# A minibinder against a Bacillota tyrosine phosphatase domain protein

The target was a protein from Bacillota containing a tyrosine-specific protein phosphatase domain. Its binding site comprised a helix face and neighbouring loops rich in aromatic residues and glycine.

Target sequence, possibly one domain of the protein: MKRVLVKSIHGAFDYVMKHYYPYGIAAEAAEQGALTDTYAVISIQDSHTGGFGVTFAENQFCKGVLTLYFDDIVTEVDGAVLFDDDMAESIINFIELHKTKVDTLLVHCYAGQSRSRAVGAFAVEMLGGDNRKYFEEGAPNQYIYDVLESAWVRRQLGKIEF

Starting binder, 64 residues: NEMEEWIDEMVNEMGSEMSDLEKQAFKQFILENYKLSKKGDGRVSEEELKENMKELLRDYIESQ

This is the structural model for those sequences.
């Protein structure tokens, strides 16, 4: 996996449209060695509104889509969904499954500055990269990042044989 | 079918300044999104889907 991209829903759509559609052009470019990268998507939808109505599909360039519904909150709020350990495990499993199979991990939420930035920052660290820039600008959701880190640490500890 | 015709008309009208290639790319993406939505649990109505697709196309055009 060569890169992690953090985008708003509109930025993710723009990226996918410009790089992978129409498929005939992307496939021809790949065949001629002007390779269009393959990608996987973590699509973070608002739960309190029922999502954005825009989803991504698996195809010859999109090798996987993980769609999760959770809101940009850090504590329980009536009518909203808080990020939890099951979602964190799903993200870790998805990244592990695709890290050797795609060149690009595309992570988006509505604005691309809080939820997806936290997930993107975690993904970079999990892949052995430097995620400091994600905390210097923007406002990554620290609660989501901490839940992901805790799940990752537990997984690493579970690998230690006693 | 009726949705495919709607997609064609909407993209041609809103994207009149887009190249034929860009229009075809957009129609392909929207059709995939629609097909995936039909397989889902009905979280978004067809009317909501249409409005979201128009908004996304509008933002794409304005960002050019």
């Amino acid at each position: 996996m060569k890169r992690v991209l953090v985008k708003s829903i509109h930025g993710a759509f723009d990226y996918v449209m410009k790089h992978y559609y129409p498929y005939g052009i992307a496939a021809e470019a790949a065949e001629q060695g002007a390779l269009t990268d393959t990608y996987a998507v973590i699509s973070i939808q608002d739960s309190h509104t029922g999502g954005f109505g825009v989803t991504f599909a698996e195809n010859q360039f999109c090798k996987g889509v993980l769609t999760l519904y959770f809101d940009d909150i850090v504590t329980e709020v009536d009518g909203a969904v808080l990020f939890d350990d099951d979602m964190a495990e799903s993200i870790i499993n998805f990244i592990e499954l695709h890290k050797t199979k795609v060149d690009t991990l595309l992570v988006h939420c509505y604005a691309g500055q809080s939820r997806s930035r936290a997930v993107g920052a975690f993904a970079v660290e999990m892949l052995g990269g430097d995620n400091r820039k994600y905390f210097e600008e923007g406002a990554p959701n620290q609660y989501i990042y901490d839940v992901l880190e805790s799940a990752w640490v537990r997984r690493q500890l579970g690998k230690i044989e006693f | 079918n009726e949705m495919e015709e709607w997609i064609d008309e909407m993209v041609n009208e809103m994207g009149s300044e887009m190249s034929d290639l860009e229009k075809q790319a957009f129609k392909q993406f929207i059709l995939e999104n629609y097909k995936l939505s039909k397989k889902g649990d009905g979280r978004v109505s067809e009317e909501e889907l249409k409005e979201n697709m128009k908004e996304l196309l509008r933002d794409y055009i304005e960002s050019q």

Every structure and effect on binding described here came from a structure prediction model and is presumably a fair estimate, but none was measured.

In the starting complex, the binder's second helix laid F26 and F29 against target F13 and M17, and A25 and E32 against target Y21. Its third helix met target H10 and D14, while the connecting loop reached target G53 and Y69. Each mutant was compared with the parent, the best design up to that point.

1. E32→G with L36→E lowered predicted affinity. Binder E32 had rested on target Y21 and binder L36 on target T55, but the mutant could not be placed reliably. Losing a side chain, loosening the helix with glycine or charging a nonpolar contact could each have been responsible.

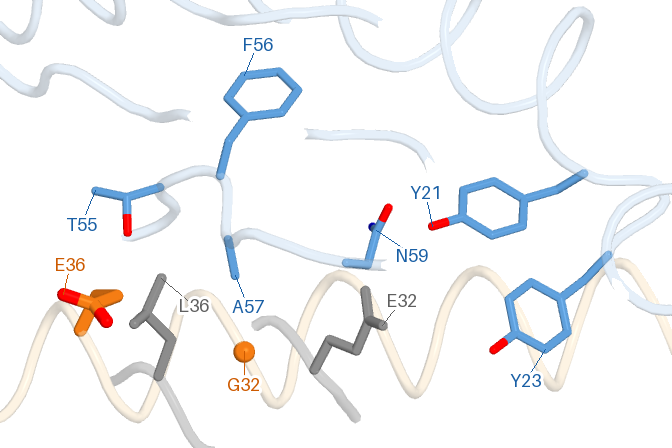
L36→E and E32→G near target Y21 and T55, with old side chains gray, new ones orange and target residues blue. Only one of the repeated predictions is pictured each time, with dashes for its possible hydrogen bonds; the text counts only contacts that most of the models share.

2. A25→F gave a poorer predicted binder. The alanine methyl group had touched target Y21, and no dependable binding mode emerged with phenylalanine, suggesting too little room for a ring.

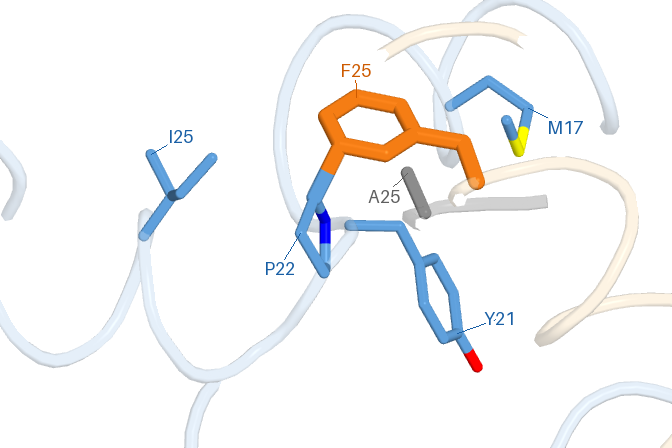
A25→F beside target M17, Y21 and P22.

3. The mutant combining A25→L, E32→V and Q64→H underperformed in silico. Binder A25 and E32 had both met target Y21, whereas binder Q64 had only grazed target D14 and K18. The new placement was uncertain, and the effects could not be separated.

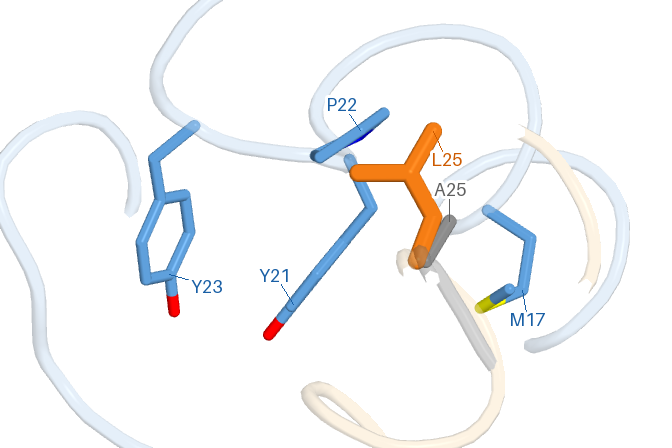
A25→L, overlaid on the parent's pose, near target M17, Y21 and P22.

4. With N33→E, N52→M and Y60→M, computed binding went down. The binder's asparagines had hydrogen-bonded to the backbone of target T55 and F52, respectively, and its tyrosine had lain against target D14. Methionine is a poor substitute for a hydrogen-bonding amide, although no trustworthy complex was obtained to support that explanation.

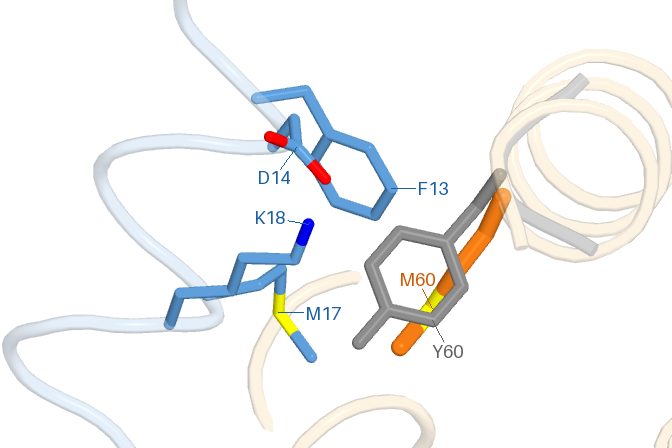
Y60→M, overlaid on the parent's pose, near target F13, D14, M17 and K18.

5. A25→Y, N33→M and V44→Y together were expected to reduce affinity. The original residues had contacted target Y21, V54, T55 and G53, and the mutant found no convincing position. Added bulk or removal of the amide that bonded to target T55 may have contributed.

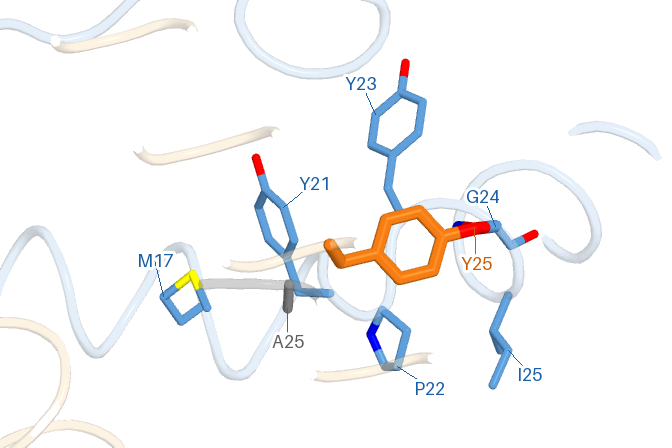
A25→Y beside target M17, Y21, P22 and Y23.

6. A25→L alone lowered predicted affinity. Alanine's contact with target Y21 again gave way to an ill-defined complex, so an aliphatic chain seemed no easier to accommodate than a ring.

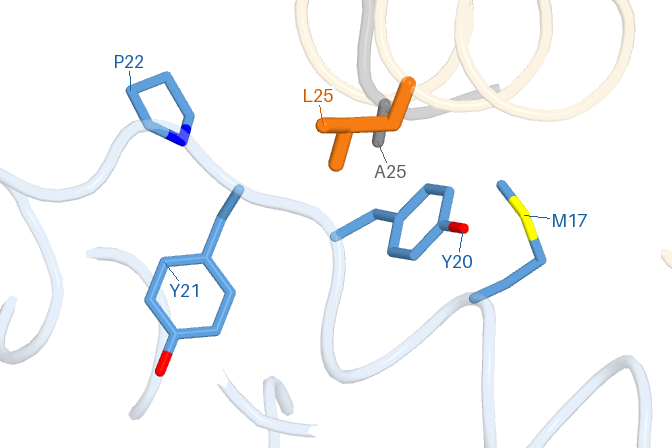
A25→L beside target M17, Y20, Y21 and P22.

7. N33→L made a poorer predicted binder, with no reliable placement. Asparagine had touched target V54 and T55 and bonded to the latter's backbone. Because leucine is similar in size but lacks a polar group, the hydrogen bond probably mattered.

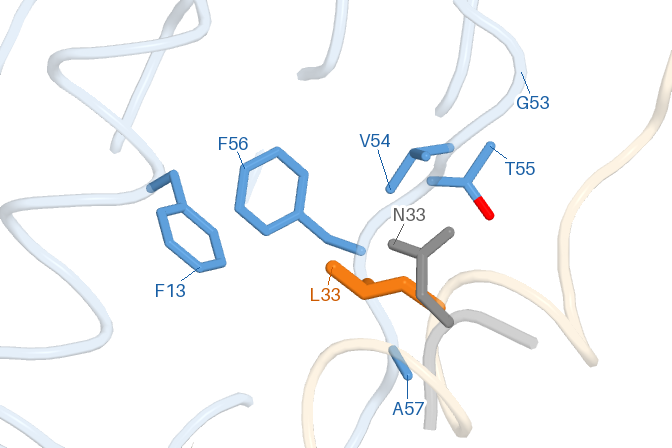
N33→L near target V54, T55 and F56.

8. With A25→G, G42→I and D59→S, computed binding rose sharply, and this mutant became the parent. Binder G25 only brushed target M17, Y21 and P22, the new isoleucine reached target T55, and serine stayed against target H10 without aspartate's hydrogen bond. Binder Q24 and E32 gained contacts with target P22 and A57, respectively. Removing the methyl group may have let the helix settle against the target loop, but no mutation could be credited alone.

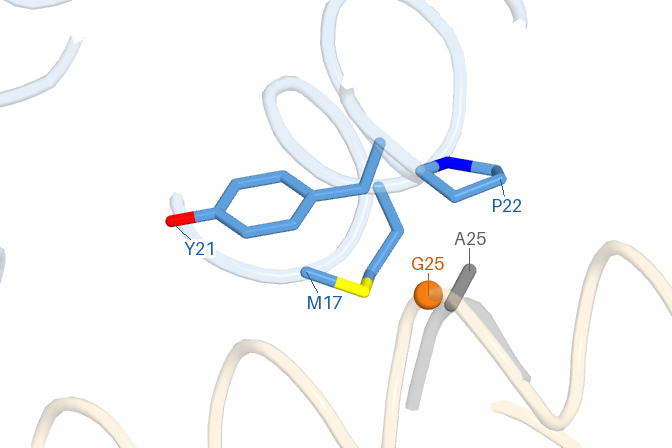
A25→G beside target M17, Y21 and P22.

9. L56→E was expected to reduce affinity greatly. Leucine had nestled among target H10, F13 and V54, and the mutant had no well-defined pose. The likely cost was stripping water from a carboxylate in a largely nonpolar patch.

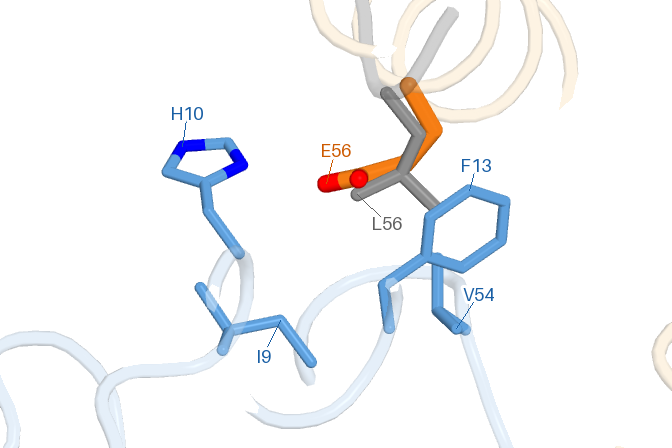
L56→E among target I9, H10, F13 and V54.

10. Predicted affinity was much lower after G25→Y. Where glycine had skimmed target M17, Y21 and P22, tyrosine leaned on target Y20 and the binder shifted. Binder Q24 and Q28 both lost target P22, and Q28 also lost target Y21, as though the ring had pushed the helix off its seat.

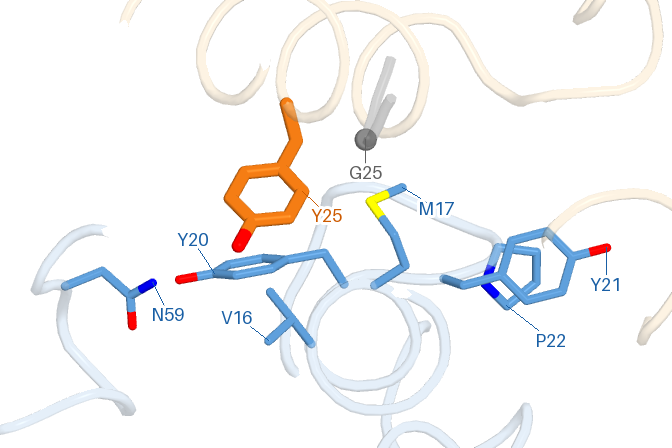
G25→Y near target M17, Y20, Y21 and P22.

11. I30→F outperformed the parent in silico and was carried forward. Isoleucine had made no consistent contact, whereas phenylalanine reached target F13. The longer aromatic side chain probably extended the hydrophobic centre of the interface. Other contacts rearranged, with binder N33 regaining target V54 and binder I42 leaving target T55.

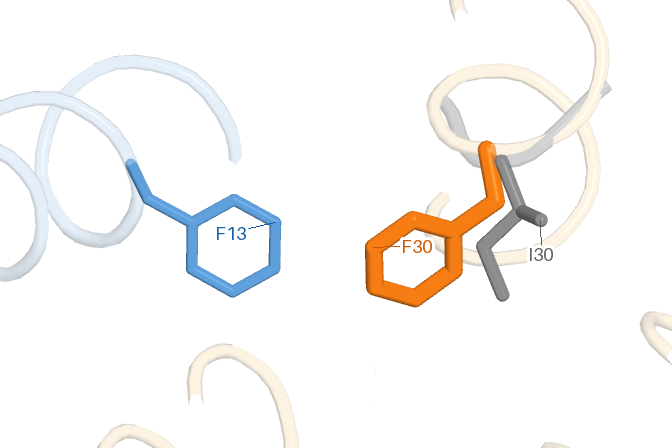
I30→F beside target F13.

12. E32→I, D41→R and R43→K produced a far poorer predicted binder. Binder E32 had hydrogen-bonded to target Y21 and Y23, but isoleucine made no lasting contact. The backbone bond from binder position 41 to target Y69 vanished too, and binder K43 kept target G50 while losing Y69. The combined loss of polar anchors was a plausible cause.

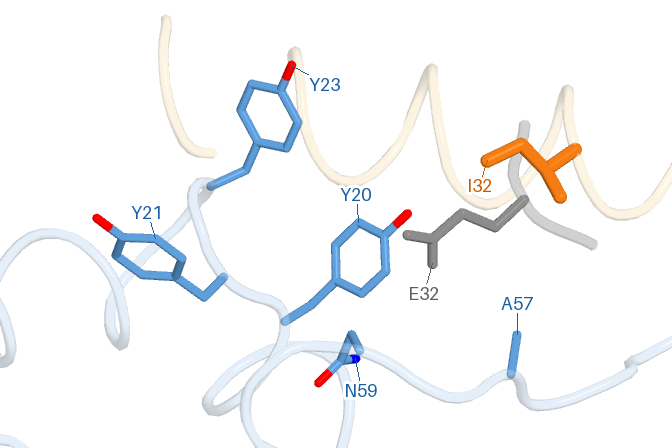
E32→I near target Y21, Y23 and A57.

13. Computed binding went down with E32→W. Tryptophan lay on target T55, F56 and A57, giving up glutamate's hydrogen bonds to target Y21 and Y23, while binder Q24 and Q28 lost target P22. Extra nonpolar surface apparently did not repay these losses.

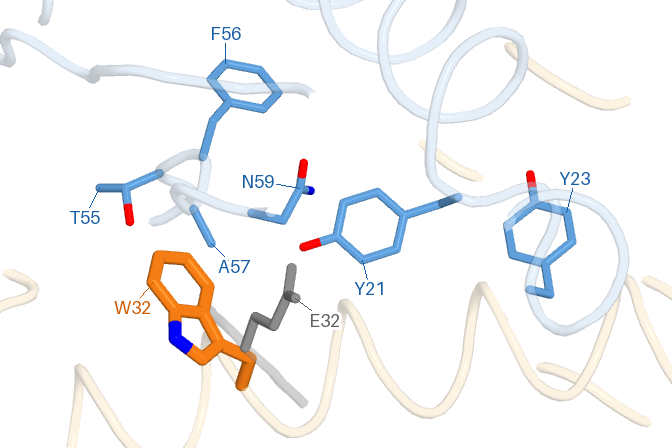
E32→W among target Y21, Y23, T55, F56 and A57.

14. Q28→E with E32→Q left predicted affinity about the same, and the parent was retained. Binder E28 preserved glutamine's bond to the backbone of target Y23, while binder Q32 still bonded to target Y21, though no longer to Y23. Acid and amide can both accept hydrogen bonds, which may explain why the paired swap was tolerated.

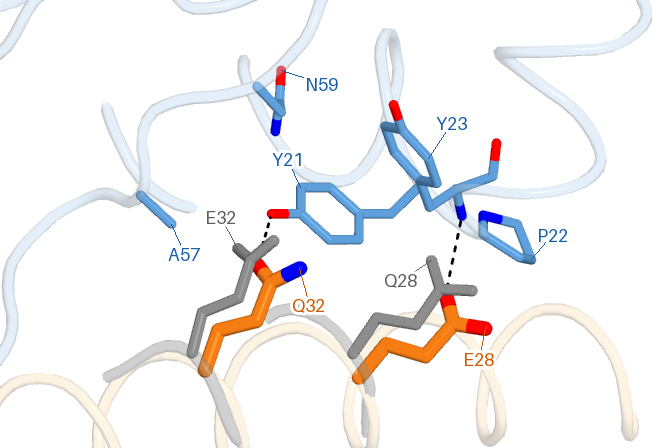
E32→Q and Q28→E near target Y21, P22 and Y23.

15. G25→P performed much like the parent in silico and was not kept. Proline touched target Y23 in place of glycine's glancing contacts. Binder Q28 lost its bond to the target backbone, while binder E55 and Y60 gained target H10 and M17, respectively. The compact ring seemed to fit, with gains perhaps offsetting losses.

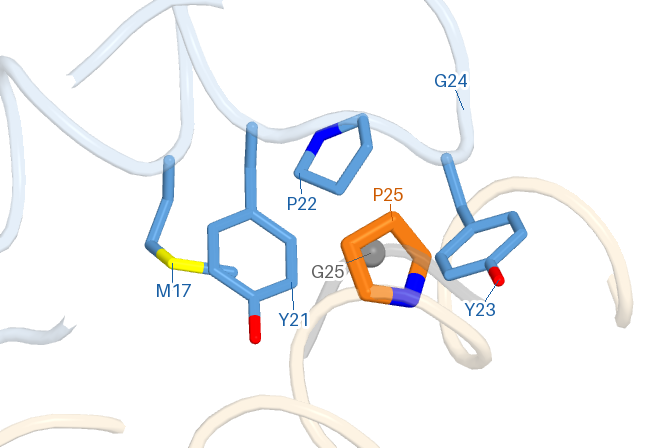
G25→P beside target Y21, P22 and Y23.

16. F26→V with N52→T was expected to enhance affinity, and both passed into the parent. Valine kept the contacts with target F13 and M17. Threonine preserved asparagine's contact and backbone bond with target F52 and also reached target V54, as might suit a side chain bearing both hydroxyl and methyl groups. Binder F29 regained target V16, and binder E32 added a bond to target N59. Neither mutation was tested separately.

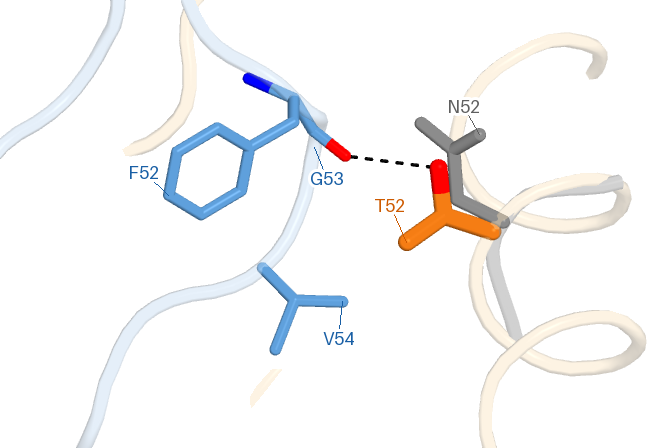
N52→T beside target F52, G53 and V54.

17. G25→V sent computed binding steeply down. Valine pressed on target Y20 and Y21 where glycine had hardly touched the loop, and binder Q24, V26 and Q28 lost target P22, F13 and Y21, respectively. Even a small branched side chain appeared to act as a wedge.

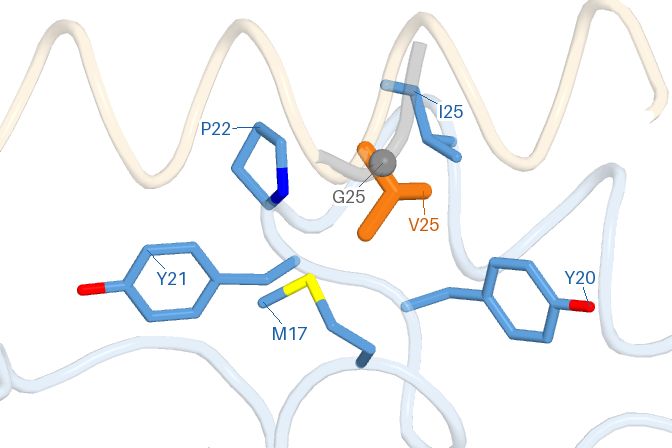
G25→V near target Y20, Y21 and P22.

18. The G25→I mutant underperformed by a wide margin in silico. Isoleucine made firmer contact than glycine with target M17 and Y21, but binder L21 and Q24 left target P22, and binder Q28 left target Y21. The local gain again seemed to come at the neighbours' expense.

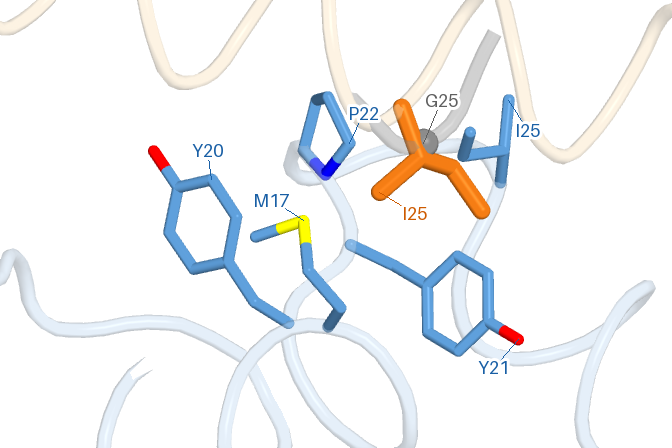
G25→I near target M17, Y21 and P22.

19. After V26→T and E32→K, predicted affinity was far lower. Threonine only skimmed target F13 and M17, where valine had been well seated. Lysine retained target A57 but lost glutamate's bonds to target Y21, Y23 and N59. Either a hydroxyl in a nonpolar patch or the loss of a hydrogen-bond acceptor could have contributed.

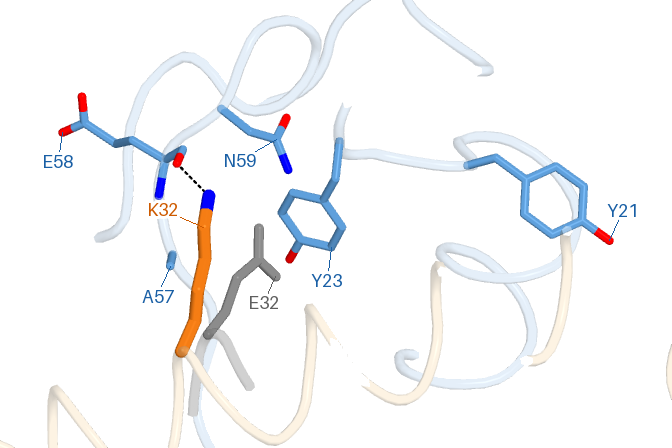
E32→K near target Y21, Y23, A57 and N59.

The best design overall was mutant 16, which carried A25→G, F26→V, I30→F, G42→I, N52→T and D59→S. It was a far better predicted binder than the starting design, and its interface was modelled with confidence.

Final sequence: NEMEEWIDEMVNEMGSEMSDLEKQGVKQFFLENYKLSKKGDIRVSEEELKETMKELLRSYIESQ

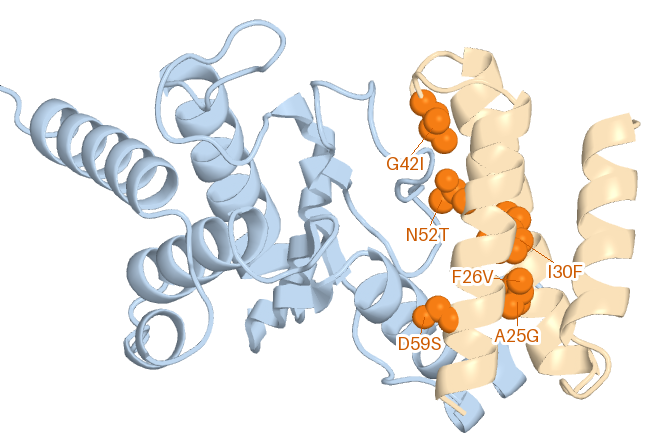
The final complex, with the target pale blue, the binder pale orange and side chains that differ from the start as orange spheres.

The predictions favoured a hydrophobic centre over target F13, M17 and V54, supplied by binder V26, F29, F30 and L56. Single mutations supported phenylalanine over isoleucine at binder position 30 and leucine over glutamate at 56, while the role of F29 was inferred from contacts alone. Around this centre they favoured polar side chains: binder E32 for target Y21, Y23 and N59, and binder Q28, N33 and T52 for the backbone of target Y23, T55 and F52, respectively.

Binder position 25, facing the loop around target Y21, fared best in the predictions as glycine, with proline about equal. The features to avoid were branched or aromatic side chains there, a negative charge at binder position 56, and replacements at 32 or 33 that gave up their hydrogen bonds to the target.